Engineer: The target is a nuclease, possibly just one domain of it. The site spans helices, strands and neighboring loops, and the binder is a nanobody.

Target sequence: MYEYKIKEVVQTVDGDTVDVILDLGFNMFKKERIRLNGIDAPESRTLDTEEKMFGLEAKEFLGRRMAECQNLWVATEKDGKYGRMLGDIWCGAICINEEMVKRGYAWKYDGGKKTKNFDTLRALRVKS

Starting nanobody: EVQLVESGGGLVQPGGSLRLSCAASGFSVDDYTMSWVRQAPGKGLEWIGRIYLYGSIIYNPSLKSLVTISRDNSKNTLYLQMNSLRAEDTATYYCARAGDLRTEDLAIWGQGTTVTVSS

A model of the two together, with the target as the first chain:
């Protein structure tokens, strides 16, 4: 288990993928692409107009949420498959991966079948 | 009212097993990261492990072979199973819930339950 401060968010790639600079201590830094563990966001680069709209909104929320955070950090066990870091992103004591689900920007994804039920996302967004 | 109540502590012999419970009220245990933490007498807090709303479980590597975290959503309860207990596992055990956006970074803690490992 490894935990790193995120010194900088380089870009938000998608609603479940972000490029960051990790603070490794001793004035050492590493750029990493983090896949948000346990969630699946709608695709933002698709011809499906509904999915694209949800995907762009998820991407925007993730980017804004991280930019507003003063204590941004990531927990990871190891690199994800084939060199991608699978991580749980935190702002202080709040898990952003979980916020994405609770706020209607992503679905839970436990490795099973992917479902793209946008009504589930709409319902959660009305609550927020 | 958000509340966490730990139970199941007590006296246990070395090598024994014990299962702790954390009953939650005011929220659903499957909506937040839930954690177990302990504090031995005269020592600082030691993180045991956590379970995310999406089911991933992460353990302190030094304790991973001795503990199992689970939850029962129908009882709104988090569990910590401990095996092969040793005297150094004597501690007060706490459960904790991750913060909420509306409470801004604030975590919620229970009052703890005490485990004593002694012959």
């Amino acid at each position: 288990m490894y935990e790193y401060k995120i010194k900088e968010v380089v870009q938000t790639v998608d609603g479940d993928t972000v490029d960051v600079i990790l603070d490794l201590g001793f004035n050492m830094f590493k750029k990493e692409r983090i896949r948000l563990n346990g969630i699946d966001a709608p695709e933002s680069r698709t011809l499906d107009t509904e999915e694209k709209m949800f995907g762009l909104e998820a991407k925007e929320f993730l980017g804004r949420r991280m930019a507003e955070c003063q204590n941004l950090w990531v927990a990871t066990e190891k690199d994800g498959k084939y060199g991608r870091m699978l991580g749980d992103i935190w702002c202080g004591a709040i898990c952003i991966n979980e916020e994405m689900v609770k706020r209607g920007y992503a679905w839970k994804y436990d490795g099973g079948k992917k479902t793209k039920n946008f009504d589930t996302l709409r319902a959660l967004r009305v609550k927020s | 009212e958000v509340q966490l109540v730990e139970s199941g502590g007590g006296l246990v012999q070395p090598g024994g097993s014990l299962r702790l419970s954390c009953a939650a009220s005011g929220f659903s245990v499957d909506d937040y990261t839930m954690s177990w933490v302990r504090q031995a007498p005269g020592k600082g807090l030691e993180w045991i492990g956590r379970i995310y709303l999406y089911g991933s479980i992460i353990y302190n590597p030094s304790l991973k072979s001795l503990v199992t975290i689970s939850r029962d959503n129908s009882k709104n309860t988090l569990y910590l199973q401990m095996n092969s207990l040793r005297a150094e596992d004597t501690a007060t055990y706490y459960c904790a819930r991750a913060g909420d956006l509306r409470t801004e970074d604030l975590a919620i803690w229970g009052q703890g339950t005490t485990v004593t490992v002694s012959s």

Analyst: All structures and binding effects here come from computation, not measurement. Numbering is sequential along each chain, not by an antibody scheme. Each trial is compared with the working design, the best so far, and only improvements carry forward.

Engineer: What does I to L at position 57, in CDR2, do?

Analyst: Predicted binding is reduced. I57 has no steady target contact, so contacts don't explain why the variant lacks a reliable pose.

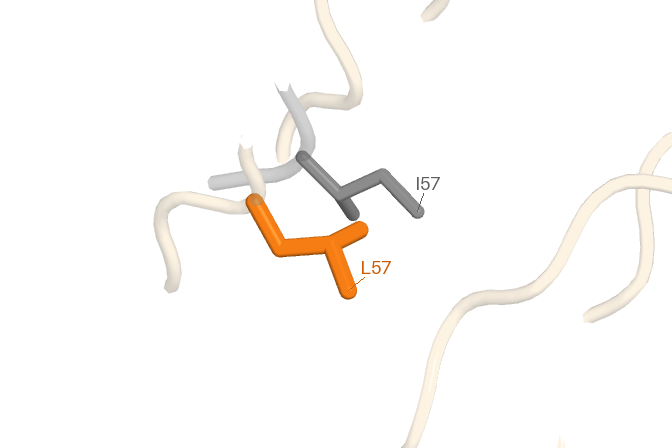
I to L at position 57, old side chain gray and new orange, with no target residue (blue elsewhere) close enough to draw. These views use one predicted model apiece and draw its polar contacts as dashes; the text goes by what most predictions agree on, which may be fewer bonds.

Engineer: And Y to S at position 54, also in CDR2?

Analyst: It is predicted to be deleterious. Y54 lies against the target's N37, G38, I39, N97 and E98, hydrogen bonding to D88 and N97. The variant cannot be placed confidently, and serine is probably too short to span those partners.

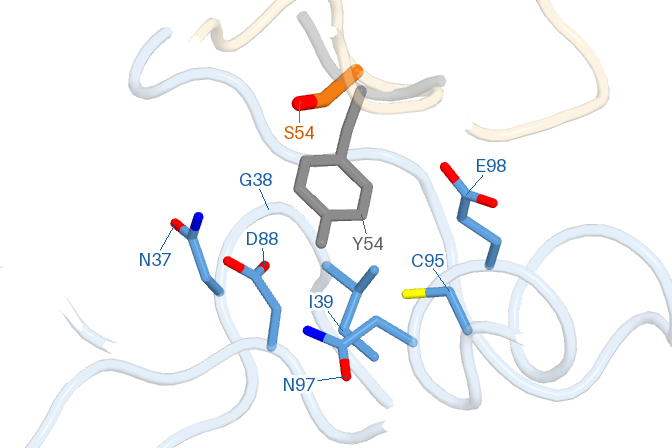
Y to S at position 54, overlaid on the earlier pose near target N37, D88 and N97.

Engineer: What about Y to T at nearby position 52?

Analyst: Predicted affinity is lower. Y52 touches the target's D88, W90 and C95 and hydrogen bonds to the first two. Threonine keeps a hydroxyl but lacks the ring and its reach, which may explain the variant's uncertain placement.

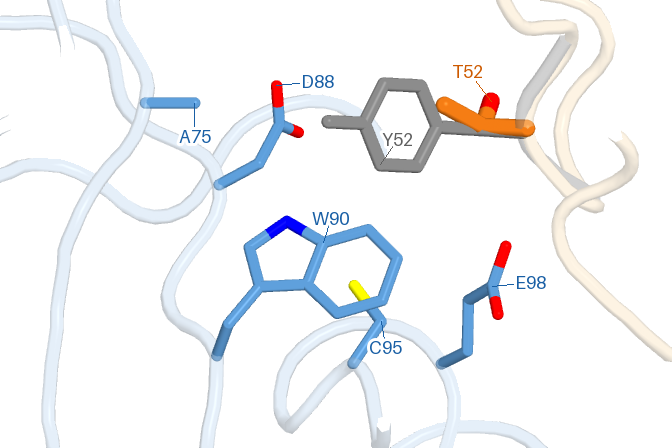
Y to T at position 52, overlaid on the earlier pose near target D88, W90 and C95.

Engineer: In CDR1, how does D to K at position 31 fare?

Analyst: Predicted binding is reduced. D31 makes a backbone hydrogen bond to the target's K102. No dependable pose emerges with lysine, perhaps because it puts a positive charge beside another.

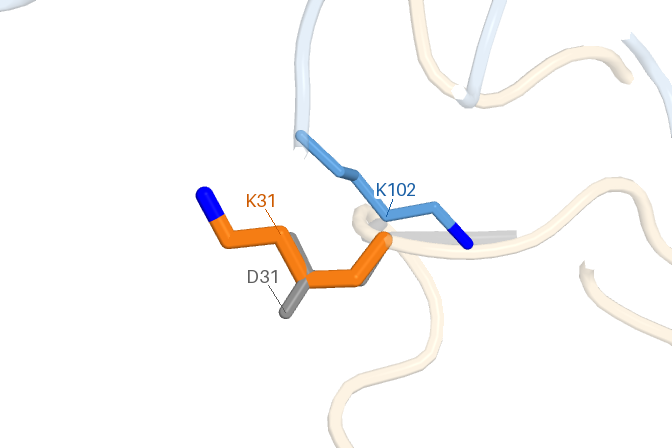
D to K at position 31, overlaid on the earlier pose beside target K102.

Engineer: And next door, D to Y at position 30?

Analyst: That substitution is predicted to be deleterious. D30 only grazes the target's K108, and the variant's placement is uncertain, so the contacts offer little explanation.

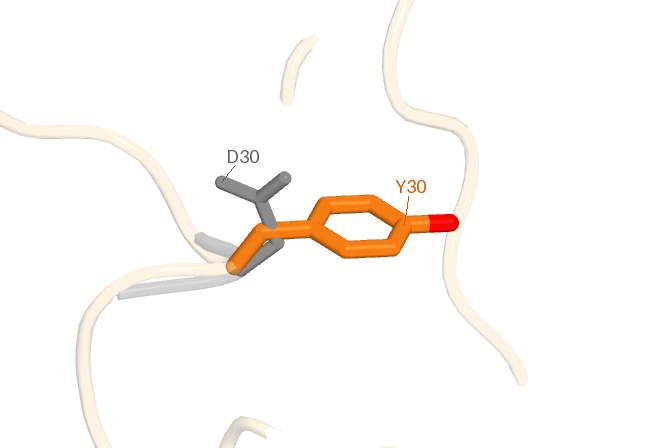
D to Y at position 30, overlaid on the earlier pose with no target residue close enough to draw.

Engineer: What happens with L to F at position 53, in CDR2?

Analyst: Predicted binding is improved, and F53 enters the working design. Leucine contacts the target's E98, V101, K102 and K108. Phenylalanine rests against I39, N97, E98 and K108, and the backbone hydrogen bond moves from E98 to K108. The ring plausibly fits this patch better, though its neighbors adjust too. The binder's D30 gains a backbone hydrogen bond to K108 and its Y32 meets E98 and K102, while its Y52 and Y54 give up some contacts.

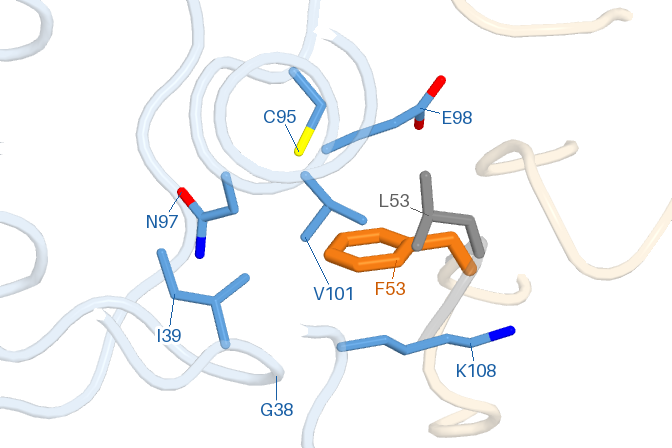
L to F at position 53, with target I39, N97, E98 and K108.

Engineer: How about D to Q at position 30?

Analyst: Predicted binding is essentially unchanged, so D30 stays. Both residues make a backbone hydrogen bond to the target's K108, which apparently doesn't require the negative charge.

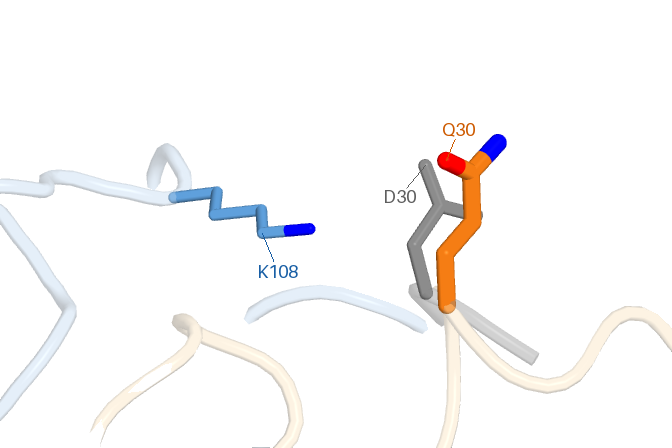
D to Q at position 30, beside target K108.

Engineer: And I to V at position 58, in CDR2?

Analyst: It is predicted to be neutral. Isoleucine touches the target's M1 and E77, while the shorter valine reaches only M1. That nonpolar contact with E77 seems to contribute little.

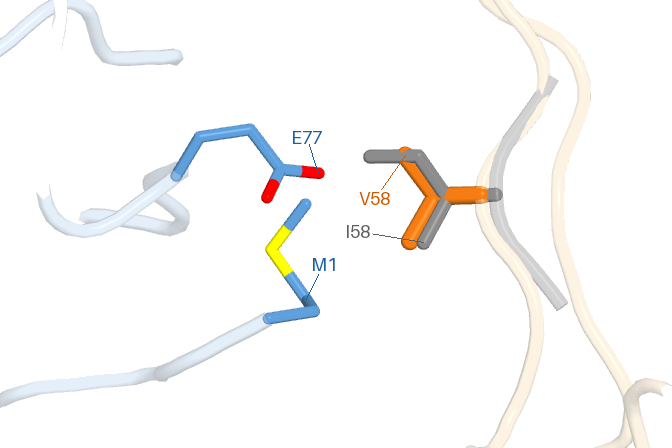
I to V at position 58, with target M1 and E77.

Engineer: What does Y to S at position 54 do with F53 present?

Analyst: Predicted affinity is much lower. Here Y54 sits against the target's N37, G38 and D88 and hydrogen bonds to D88. Serine presumably leaves that space empty, and no convincing pose results.

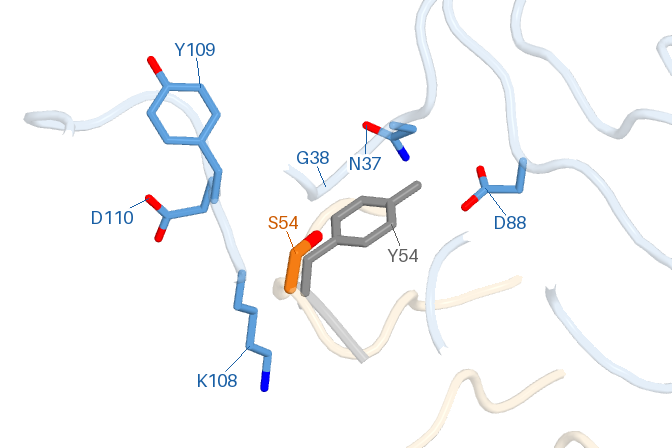
Y to S at position 54, with target N37, G38 and D88.

Engineer: In CDR3, what about A to M at position 107?

Analyst: Predicted binding stays about the same. Alanine skims the target's A93 and methionine makes fuller contact, but added contact need not bring a benefit. A107 stays.

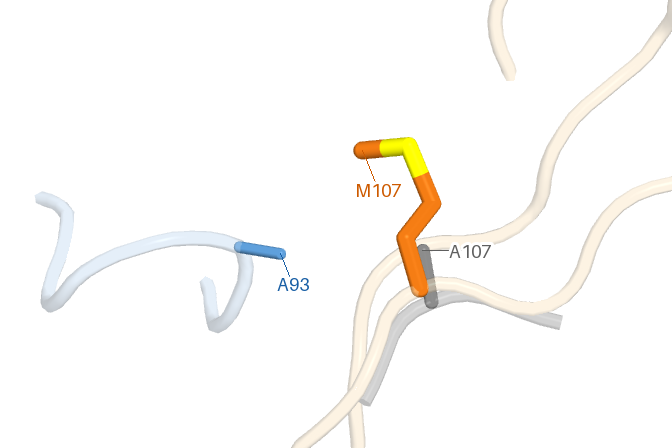
A to M at position 107, beside target A93.

Engineer: And G to I at position 99, in the same loop?

Analyst: This is predicted to be deleterious. G99 forms a backbone-to-backbone hydrogen bond with the target's A93. The variant has no trustworthy pose, possibly because a branched side chain obstructs that close approach or changes the loop's shape.

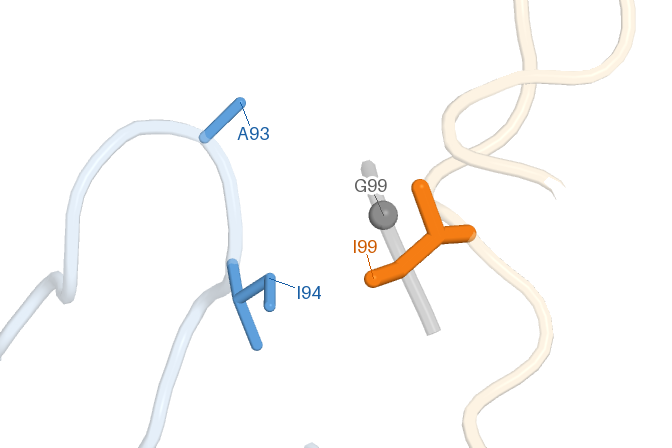
G to I at position 99, with target A93 and I94.

Engineer: What comes of D to G at position 105, also in CDR3?

Analyst: Predicted affinity is higher, so G105 is kept. Aspartate brushes the target's I94, and glycine only brushes A93 and I94, which doesn't explain the gain. Removing a charge or freeing the backbone might help.

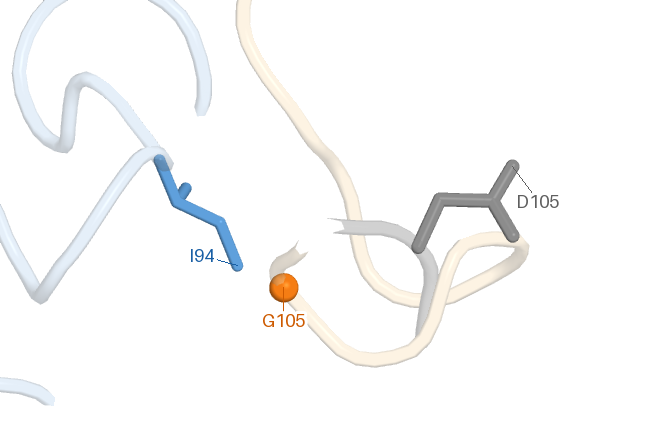
D to G at position 105 near target I94, with the old binder overlaid on the new pose.

Engineer: With G105 in place, how does Y to S at position 54 fare?

Analyst: Predicted binding is sharply reduced. Tyrosine still engages the target's N37, G38 and D88, and serine again leaves the pose unresolved. The CDR3 change doesn't appear to compensate.

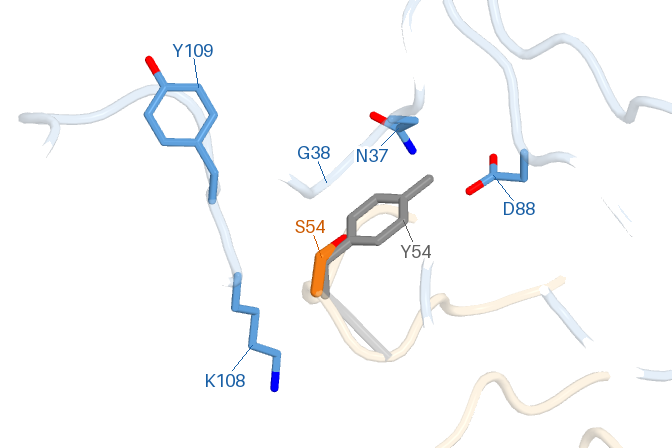
Y to S at position 54, among target N37, G38, D88, K108 and Y109.

Engineer: And Y to K at position 54?

Analyst: Predicted affinity is far lower. Lysine could in principle pair with the target's D88, but the variant finds no reliable pose. Length and charge seem unable to replace a flat ring bearing a hydroxyl.

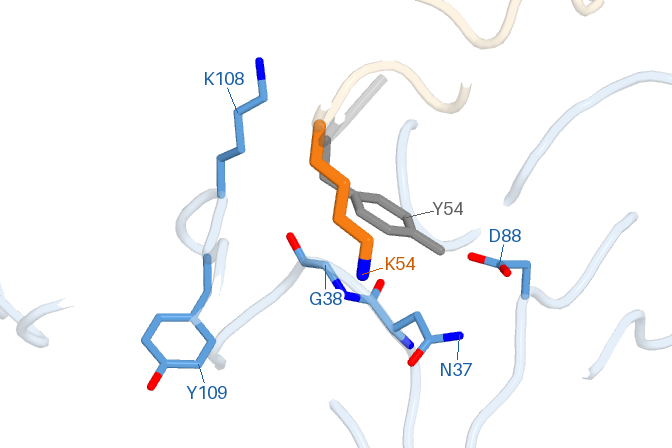
Y to K at position 54, overlaid on the earlier pose near target N37, G38 and D88.

Engineer: What about I to R at position 58?

Analyst: It is predicted to be beneficial, and R58 joins the working design. Arginine keeps the contacts with the target's M1 and E77 and adds a salt bridge to E77. That pairing, unavailable to isoleucine or valine, is the likely advantage.

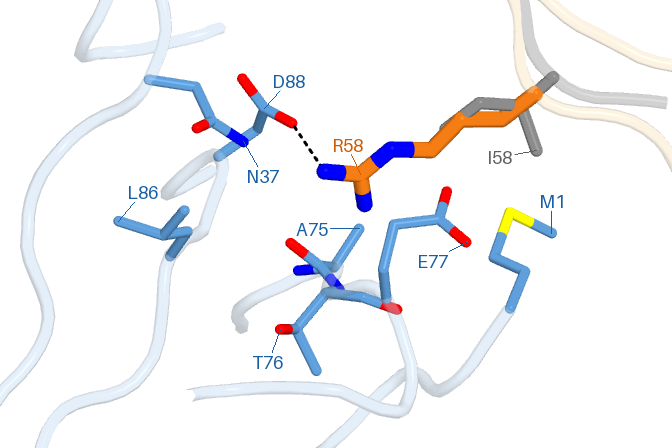
I to R at position 58, with target M1 and E77 among the surrounding residues.

Engineer: How does F to Y at position 53 turn out?

Analyst: Predicted binding is greatly reduced. F53 nestles among the target's I39, N97, E98 and K108, whereas the tyrosine variant cannot be placed with confidence. Its extra hydroxyl may lack room or a hydrogen-bond partner.

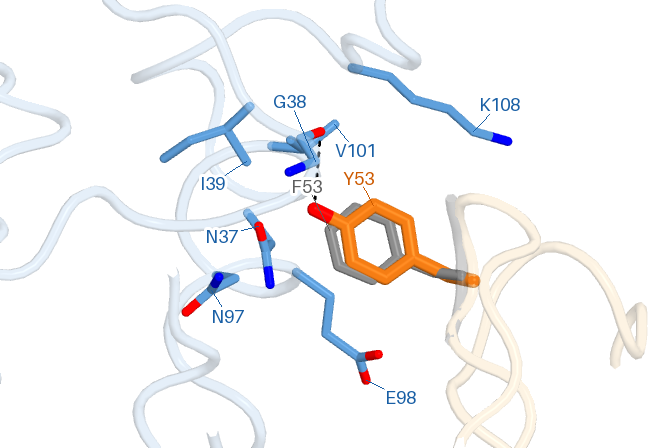
F to Y at position 53, with target I39, N97, E98 and K108.

Engineer: And Y to W at position 32, in CDR1?

Analyst: Predicted affinity is higher, and W32 is carried forward. Both rings lie against the target's E98 and K102, and the larger indole may cover them better. The binder's framework residue P61 also gains contact with the target's M1, so the benefit may not be purely local.

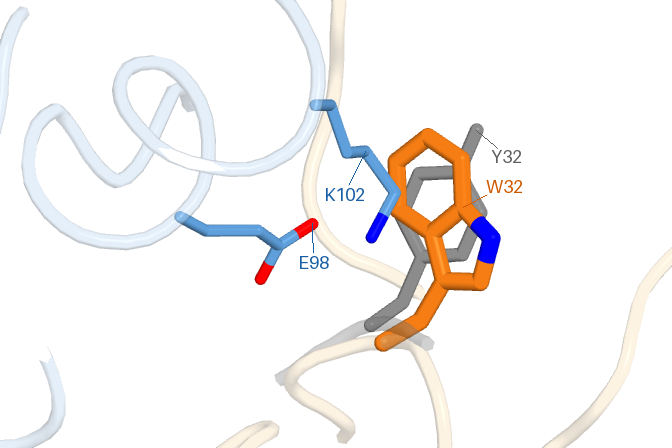
Y to W at position 32, with target E98 and K102.

Engineer: What does A to V at position 107 do?

Analyst: It is predicted to be deleterious. Either residue only grazes the target's A93. Elsewhere, the binder's L101 gains contact with target I94, but binder P61 loses target M1, and binder R71 approaches the like-charged target K108. Since methionine is tolerated, valine's branching near the backbone may be shifting the fit.

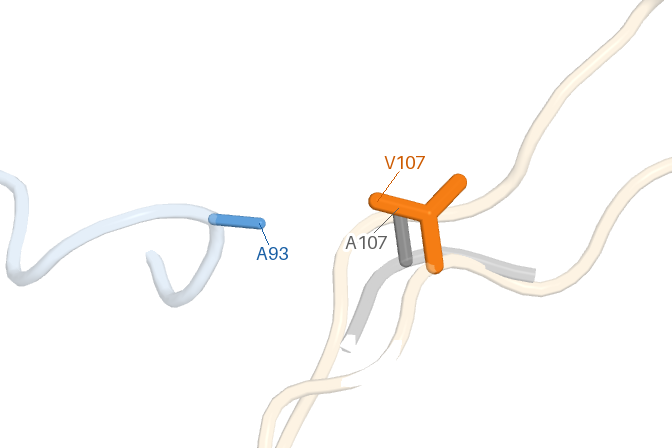
A to V at position 107, beside target A93.

Engineer: Which design is best overall?

Analyst: The one combining W32, F53, R58 and G105. Its predicted binding is greatly improved over the start, with moderate confidence in the modelled interface.

Final nanobody: EVQLVESGGGLVQPGGSLRLSCAASGFSVDDWTMSWVRQAPGKGLEWIGRIYFYGSIRYNPSLKSLVTISRDNSKNTLYLQMNSLRAEDTATYYCARAGDLRTEGLAIWGQGTTVTVSS

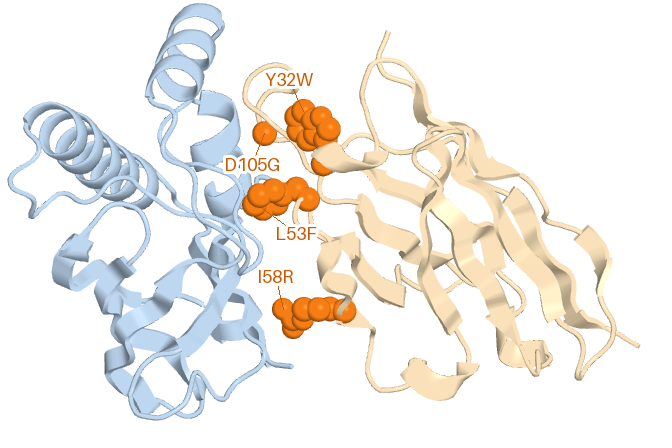
The whole final complex, target pale blue and binder pale orange, with side chains that differ from the start as orange spheres.

Engineer: So what does this target want from a binder?

Analyst: The predictions favor an aromatic CDR2: Y52 against the target's D88, W90 and C95, F53 against I39 and its neighbors, and Y54 hydrogen bonding to N37 and D88. In CDR1, they favor tryptophan at 32 over the target's E98 and K102. The binder's T33 also contacts W90 and E98, though no trial tests it. Arginine is preferred at 58, although its salt bridge is not among the final model's steady contacts. In CDR3, glycine suits both 99 and 105.

They argue against replacing the tyrosines at 52 and 54 with nonaromatic residues, adding a hydroxyl to F53, or putting lysine at 31 near the target's K102. Tyrosine at 30, leucine at 57, isoleucine at 99 and valine at 107 are also disfavored.